Substitutions in an antibody Fv designed against a DUF952 protein

Target, a DUF952 domain-containing protein from Chloroflexota, or possibly one domain of it: MIYHIVPKQVWQEQPSGQPYRHASLESEGFIHCTGTPPLLVRVANHFYGDVPGDFAILCIDEAKVQAPVQWEPVGEHEFPHIYGPLNLDAVMGVVAFPRNALGKFLLPPELTEE

Starting Fv: VH: QVQLVQSGAEVKKPGSSVKVSCKASGGSISDNAVSWVRQAPGQGLEWMGWIDPDFGKTNYAQKFQGRVIITADESSNTAYMELNSLKSEDTAVYYCAKARYVVDERTGHILSSVLDIWGQGTMVTVSS VL: DIVLTQTPLSLPVSLGDQASISCRSSQSLDDSNGNGPFHWYLQKPGQSPKLLIYKVSDRASGVPDRFSGSGSGTDFTLKISRVEAEDLGVYFCSQNRVMETVTFGAGTKLELK

The site centers on a target helix carrying R42, H46, F47 and Y48. Heavy CDR-H2 meets R42, H46 and F47, while heavy CDR-H3 covers H46 to V51 and reaches H22 to S27. Antibody residues are labeled heavy or light and numbered sequentially along each chain; unlabeled residues belong to the target. All structures and binding effects are computed, not measured. Each candidate is built on and compared with the current lead, initially the starting Fv.

Candidate 1. Heavy F55Y with heavy I110S is predicted to lower affinity relative to the current lead. Heavy F55 packs against V43, H46, F47, H77 and F79, and heavy I110 against F47 and Y48. The candidate has no reliable pose. Adding a hydroxyl to one nonpolar contact and shrinking the other to serine may both be costly, but their effects cannot be separated.

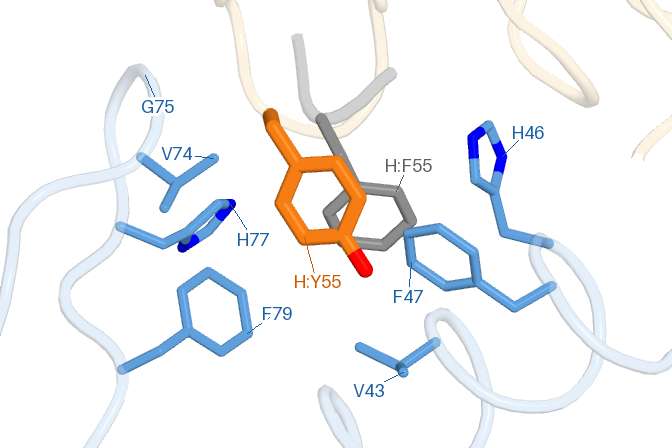
Heavy F55Y among target V43, H46, F47, H77 and F79, with the old side chain gray, the new one orange and target residues blue. The close-ups each come from a single predicted structure, whose polar contacts are dashed; the text goes by what most predictions agree on, which may be fewer bonds.

Candidate 2. Heavy T107I destabilizes the modelled complex. The threonine, in CDR-H3, hydrogen-bonds to H22 through its backbone and rests against A23. Isoleucine is larger and lacks the hydroxyl, but its placement is too uncertain to show which difference matters.

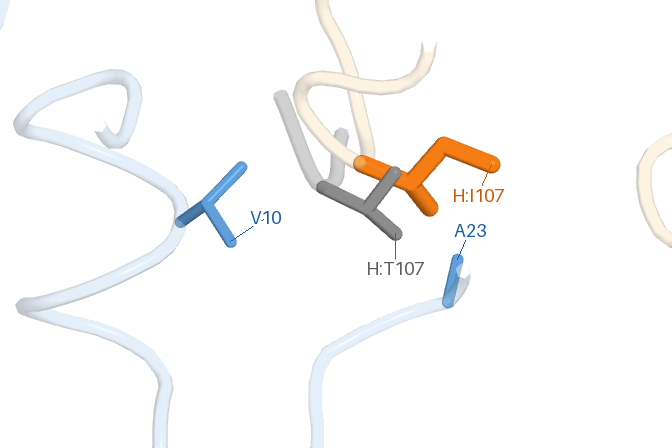
Heavy T107I near target V10 and A23.

Candidate 3. The heavy V103W variant is expected to bind more loosely than the current lead. Valine fits against Y48 and V51, whereas tryptophan yields no dependable pose. The bulky indole may need more room than this hydrophobic patch offers.

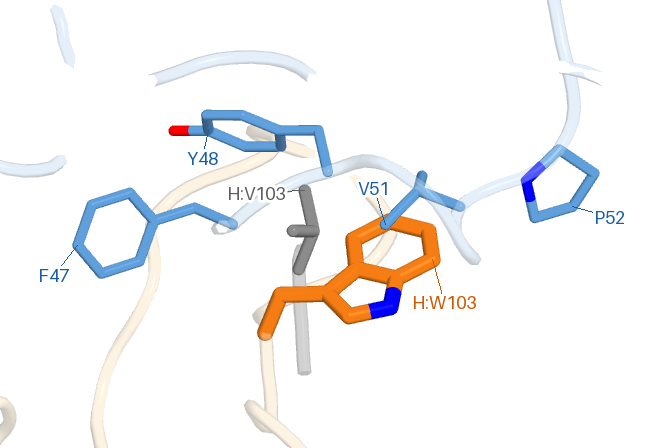
Heavy V103W beside target F47, Y48, V51 and P52.

Candidate 4. Heavy K57H with heavy G108A is predicted to strengthen binding greatly. In CDR-H2, the lysine only grazes G75, while histidine lies against V74 and G75 and hydrogen-bonds to the G75 backbone. In CDR-H3, alanine keeps the backbone hydrogen bond that glycine makes to Y48 and adds packing against P7 and Y48.

Elsewhere, heavy D54 and heavy Y101 gain hydrogen bonds to H46, heavy F55 forms a backbone-to-backbone bond with E76, and heavy R100 leaves D50. A compact polar ring and an added methyl plausibly seat the two loops more closely, although neither can be credited alone. Both are carried forward in the new lead.

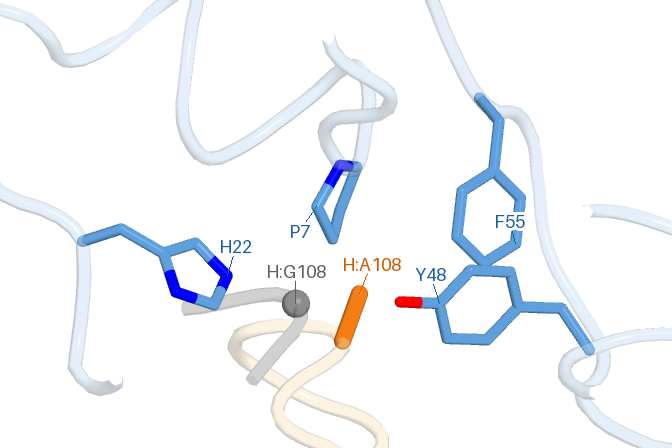
Heavy G108A with target P7, H22 and Y48.

Candidate 5. Against the target, the heavy D31E form is predicted to perform on a par with the current lead. This CDR-H1 position goes from marginal contact with H46 to a backbone hydrogen bond, while light S32 loses its packing against E26. The bond does not use the longer side chain, which may explain why extra reach brings no benefit. The lead keeps aspartate.

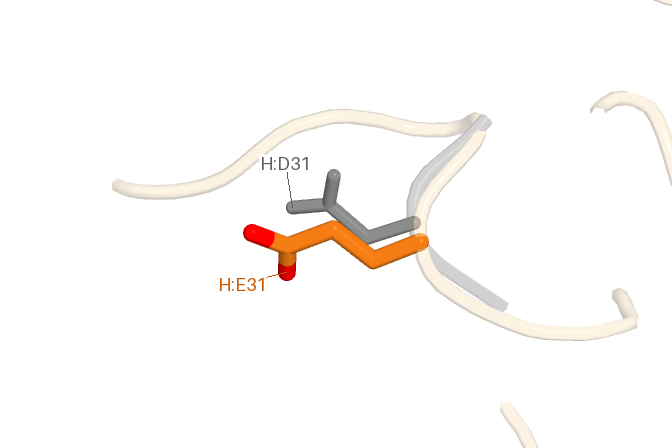
Heavy D31E, with no target residue close enough to be drawn.

Candidate 6. For heavy Y101N, computed affinity falls far below that of the current lead. The CDR-H3 tyrosine both hydrogen-bonds to H46 and packs against H46 and F47. Asparagine gives no trustworthy pose. It can form hydrogen bonds, but probably lacks the reach and surface to cover these two rings.

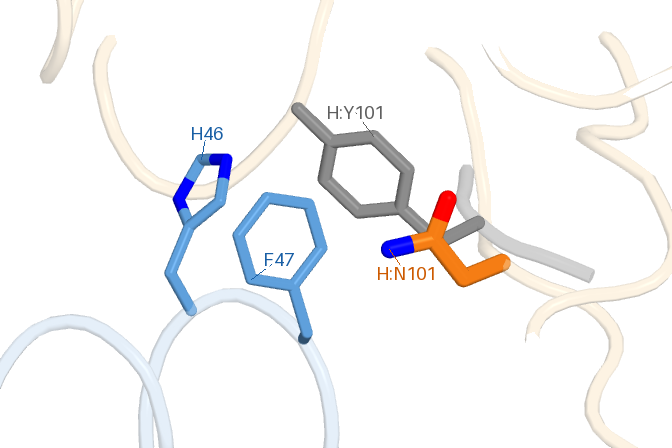
Heavy Y101N beside target H46 and F47.

Candidate 7. Heavy Y101R with heavy V103I makes the predicted complex less stable. Arginine preserves the tyrosine's hydrogen bond and packing, and adds a bond to the H46 backbone. Isoleucine retains contact with V51 but loses Y48. Also lost are the bond from heavy F55 to E76 and the packing of heavy H57 on G75 and light S32 on E26. The extra hydrogen bond apparently cannot offset a poorer overall fit, for which either substitution could be responsible.

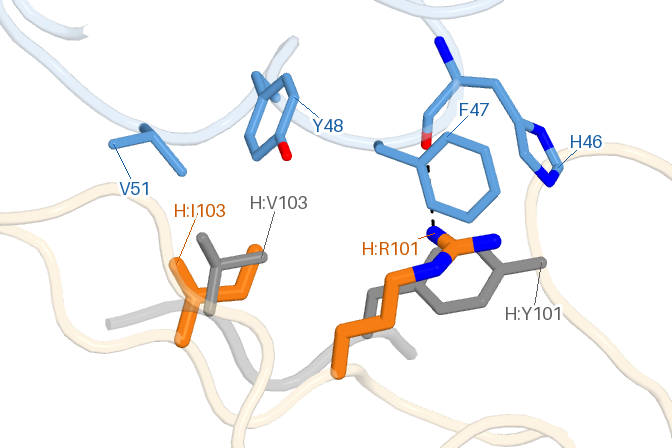
Heavy Y101R and heavy V103I with target H46, F47, Y48 and V51.

Candidate 8. The heavy S30A variant is expected to bind about as tightly as the current lead. Serine and alanine each make only glancing contact with H46, suggesting that the hydroxyl contributes little at this edge of CDR-H1. Serine is retained.

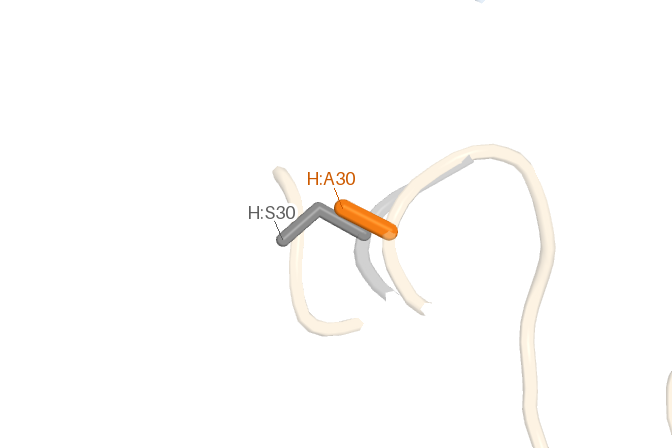
Heavy S30A, with no target residue near enough to appear.

Candidate 9. Heavy Y101L is predicted to weaken binding sharply. Leucine cannot reproduce the tyrosine's side-chain hydrogen bond to H46, and no reliable pose emerges. With asparagine also faring poorly and arginine preserving the local contacts, the position appears to need a long side chain that both packs and hydrogen-bonds.

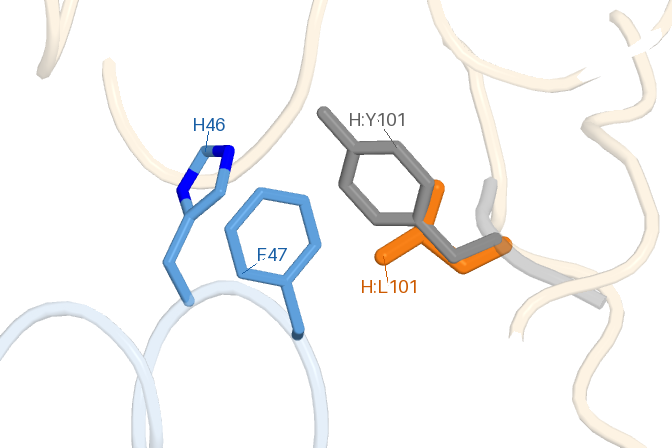
Heavy Y101L beside target H46 and F47.

Candidate 10. The heavy D54E form outperforms the current lead in predicted binding. Both acids make a salt bridge and a backbone hydrogen bond with R42, but glutamate packs against H46 where aspartate hydrogen-bonds to it. The extra methylene may let this CDR-H2 residue lie along the histidine while keeping its charge paired. This candidate becomes the lead.

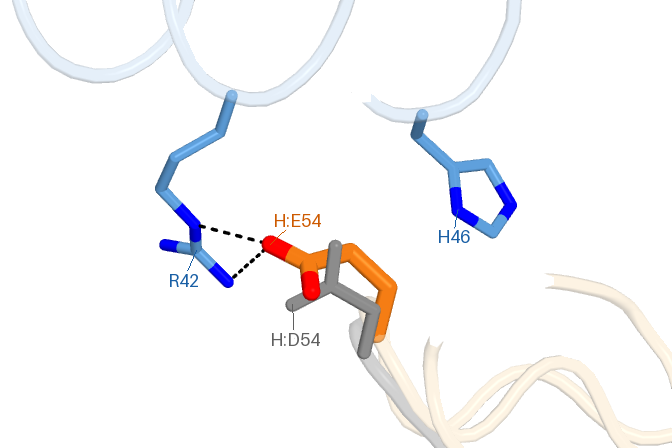
Heavy D54E with target R42 and H46.

Candidate 11. Heavy T107I, now on the updated lead, lowers predicted affinity. Isoleucine keeps the backbone hydrogen bond to H22, but heavy D31 loses its backbone bond to H46 and heavy E105 its packing against P52. The local contact does not explain the decline, though the larger side chain may shift the loop. Threonine is preferred in both backgrounds.

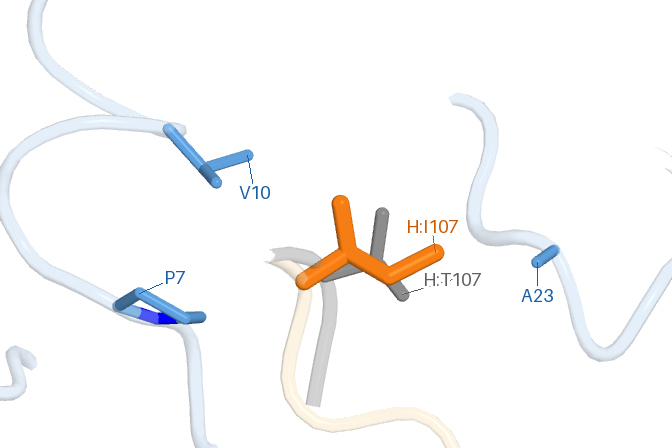
Heavy T107I near target P7, V10 and A23.

Candidate 12. Heavy G56Q leaves the stability of the modelled complex essentially unchanged. Glycine just brushes G75 and E76, whereas glutamine packs against E76. Contact with a charged loop residue, without a hydrogen bond, probably adds little, and glycine stays.

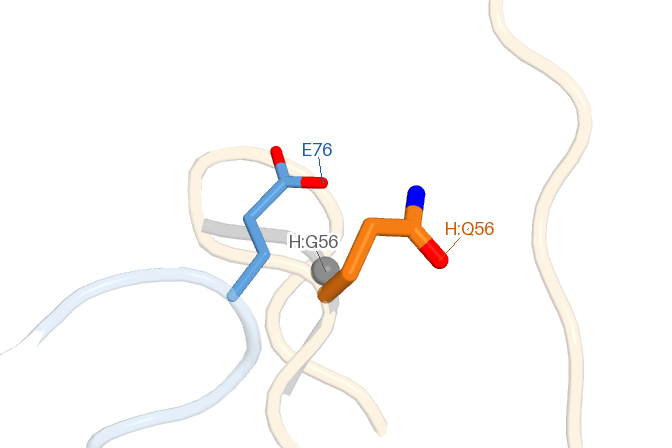
Heavy G56Q beside target E76.

Candidate 13. The light V98F variant is a tighter predicted binder than the current lead. The CDR-L3 valine has no consistent contact with the target, but phenylalanine reaches F47. The larger ring likely covers more of an aromatic residue already contacted by heavy F55, heavy Y101 and heavy I110. The substitution joins the lead.

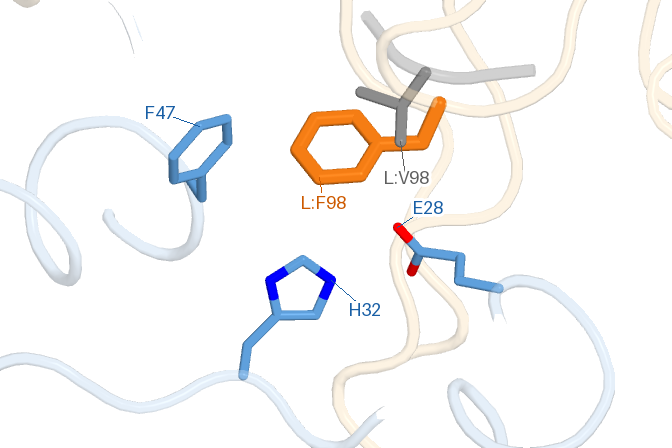
Light V98F with target E28, H32 and F47.

Candidate 14. Heavy D52I is predicted to strengthen binding. Aspartate hydrogen-bonds to H46 and packs against it, and isoleucine keeps only the packing. Nearby, heavy F55 gains contact with R42 and loses F79. The hydrogen bond may not repay the cost of shielding a carboxylate from water, making a nonpolar side chain the better fit. This candidate becomes the lead.

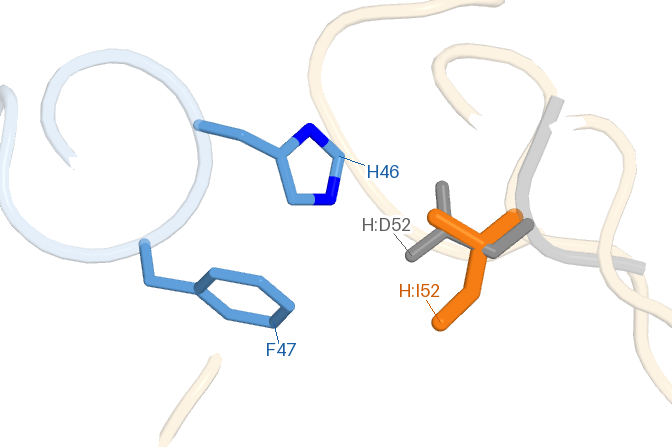
Heavy D52I beside target H46 and F47.

Candidate 15. Against the target, the heavy E54Y form is predicted to perform far worse than the current lead. Tyrosine keeps the backbone hydrogen bond to R42 and packs against R42 and H46, but the salt bridge disappears. Since both acids form that bridge, charge pairing seems to matter more here than added surface. Glutamate is retained.

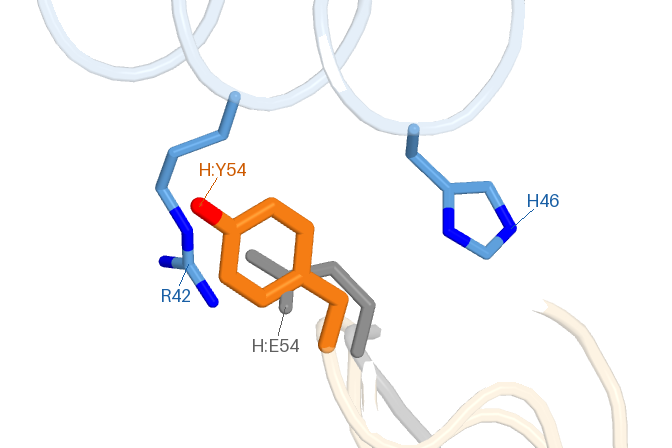
Heavy E54Y with target R42 and H46.

The best design is candidate 14, which carries heavy D52I, heavy D54E, heavy K57H, heavy G108A and light V98F. It has a confidently modelled interface and is predicted to bind far better than the starting Fv.

Final Fv: VH: QVQLVQSGAEVKKPGSSVKVSCKASGGSISDNAVSWVRQAPGQGLEWMGWIIPEFGHTNYAQKFQGRVIITADESSNTAYMELNSLKSEDTAVYYCAKARYVVDERTAHILSSVLDIWGQGTMVTVSS VL: DIVLTQTPLSLPVSLGDQASISCRSSQSLDDSNGNGPFHWYLQKPGQSPKLLIYKVSDRASGVPDRFSGSGSGTDFTLKISRVEAEDLGVYFCSQNRFMETVTFGAGTKLELK

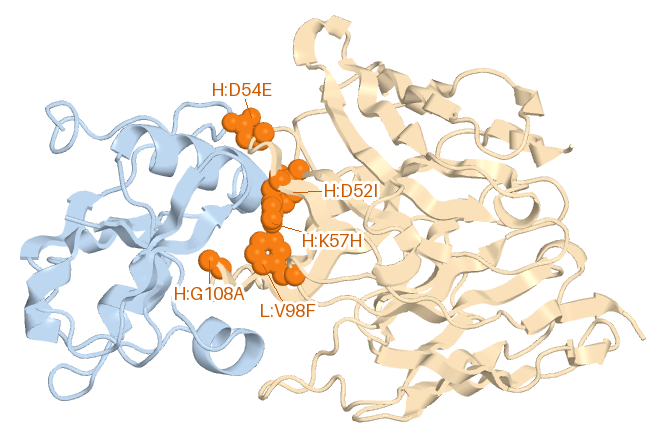
The whole final complex, with the target pale blue, the binder pale orange and side chains that differ from the start as orange spheres.

The predictions favor a binder that surrounds target H46, F47 and Y48 with nonpolar and aromatic side chains: heavy I52, heavy F55, heavy I110 and light F98, plus heavy Y101, which also hydrogen-bonds to H46. Target R42 calls for an acid at heavy 54, preferably glutamate. Heavy H57 against the V74 and G75 segment and heavy A108 against P7 and Y48 are favored as a pair. The substitutions tried at heavy 30, 31 and 56 make little difference. The predictions argue against losing the charge at heavy 54, shortening heavy Y101, enlarging heavy V103 or heavy T107, and making heavy F55 and heavy I110 more polar together.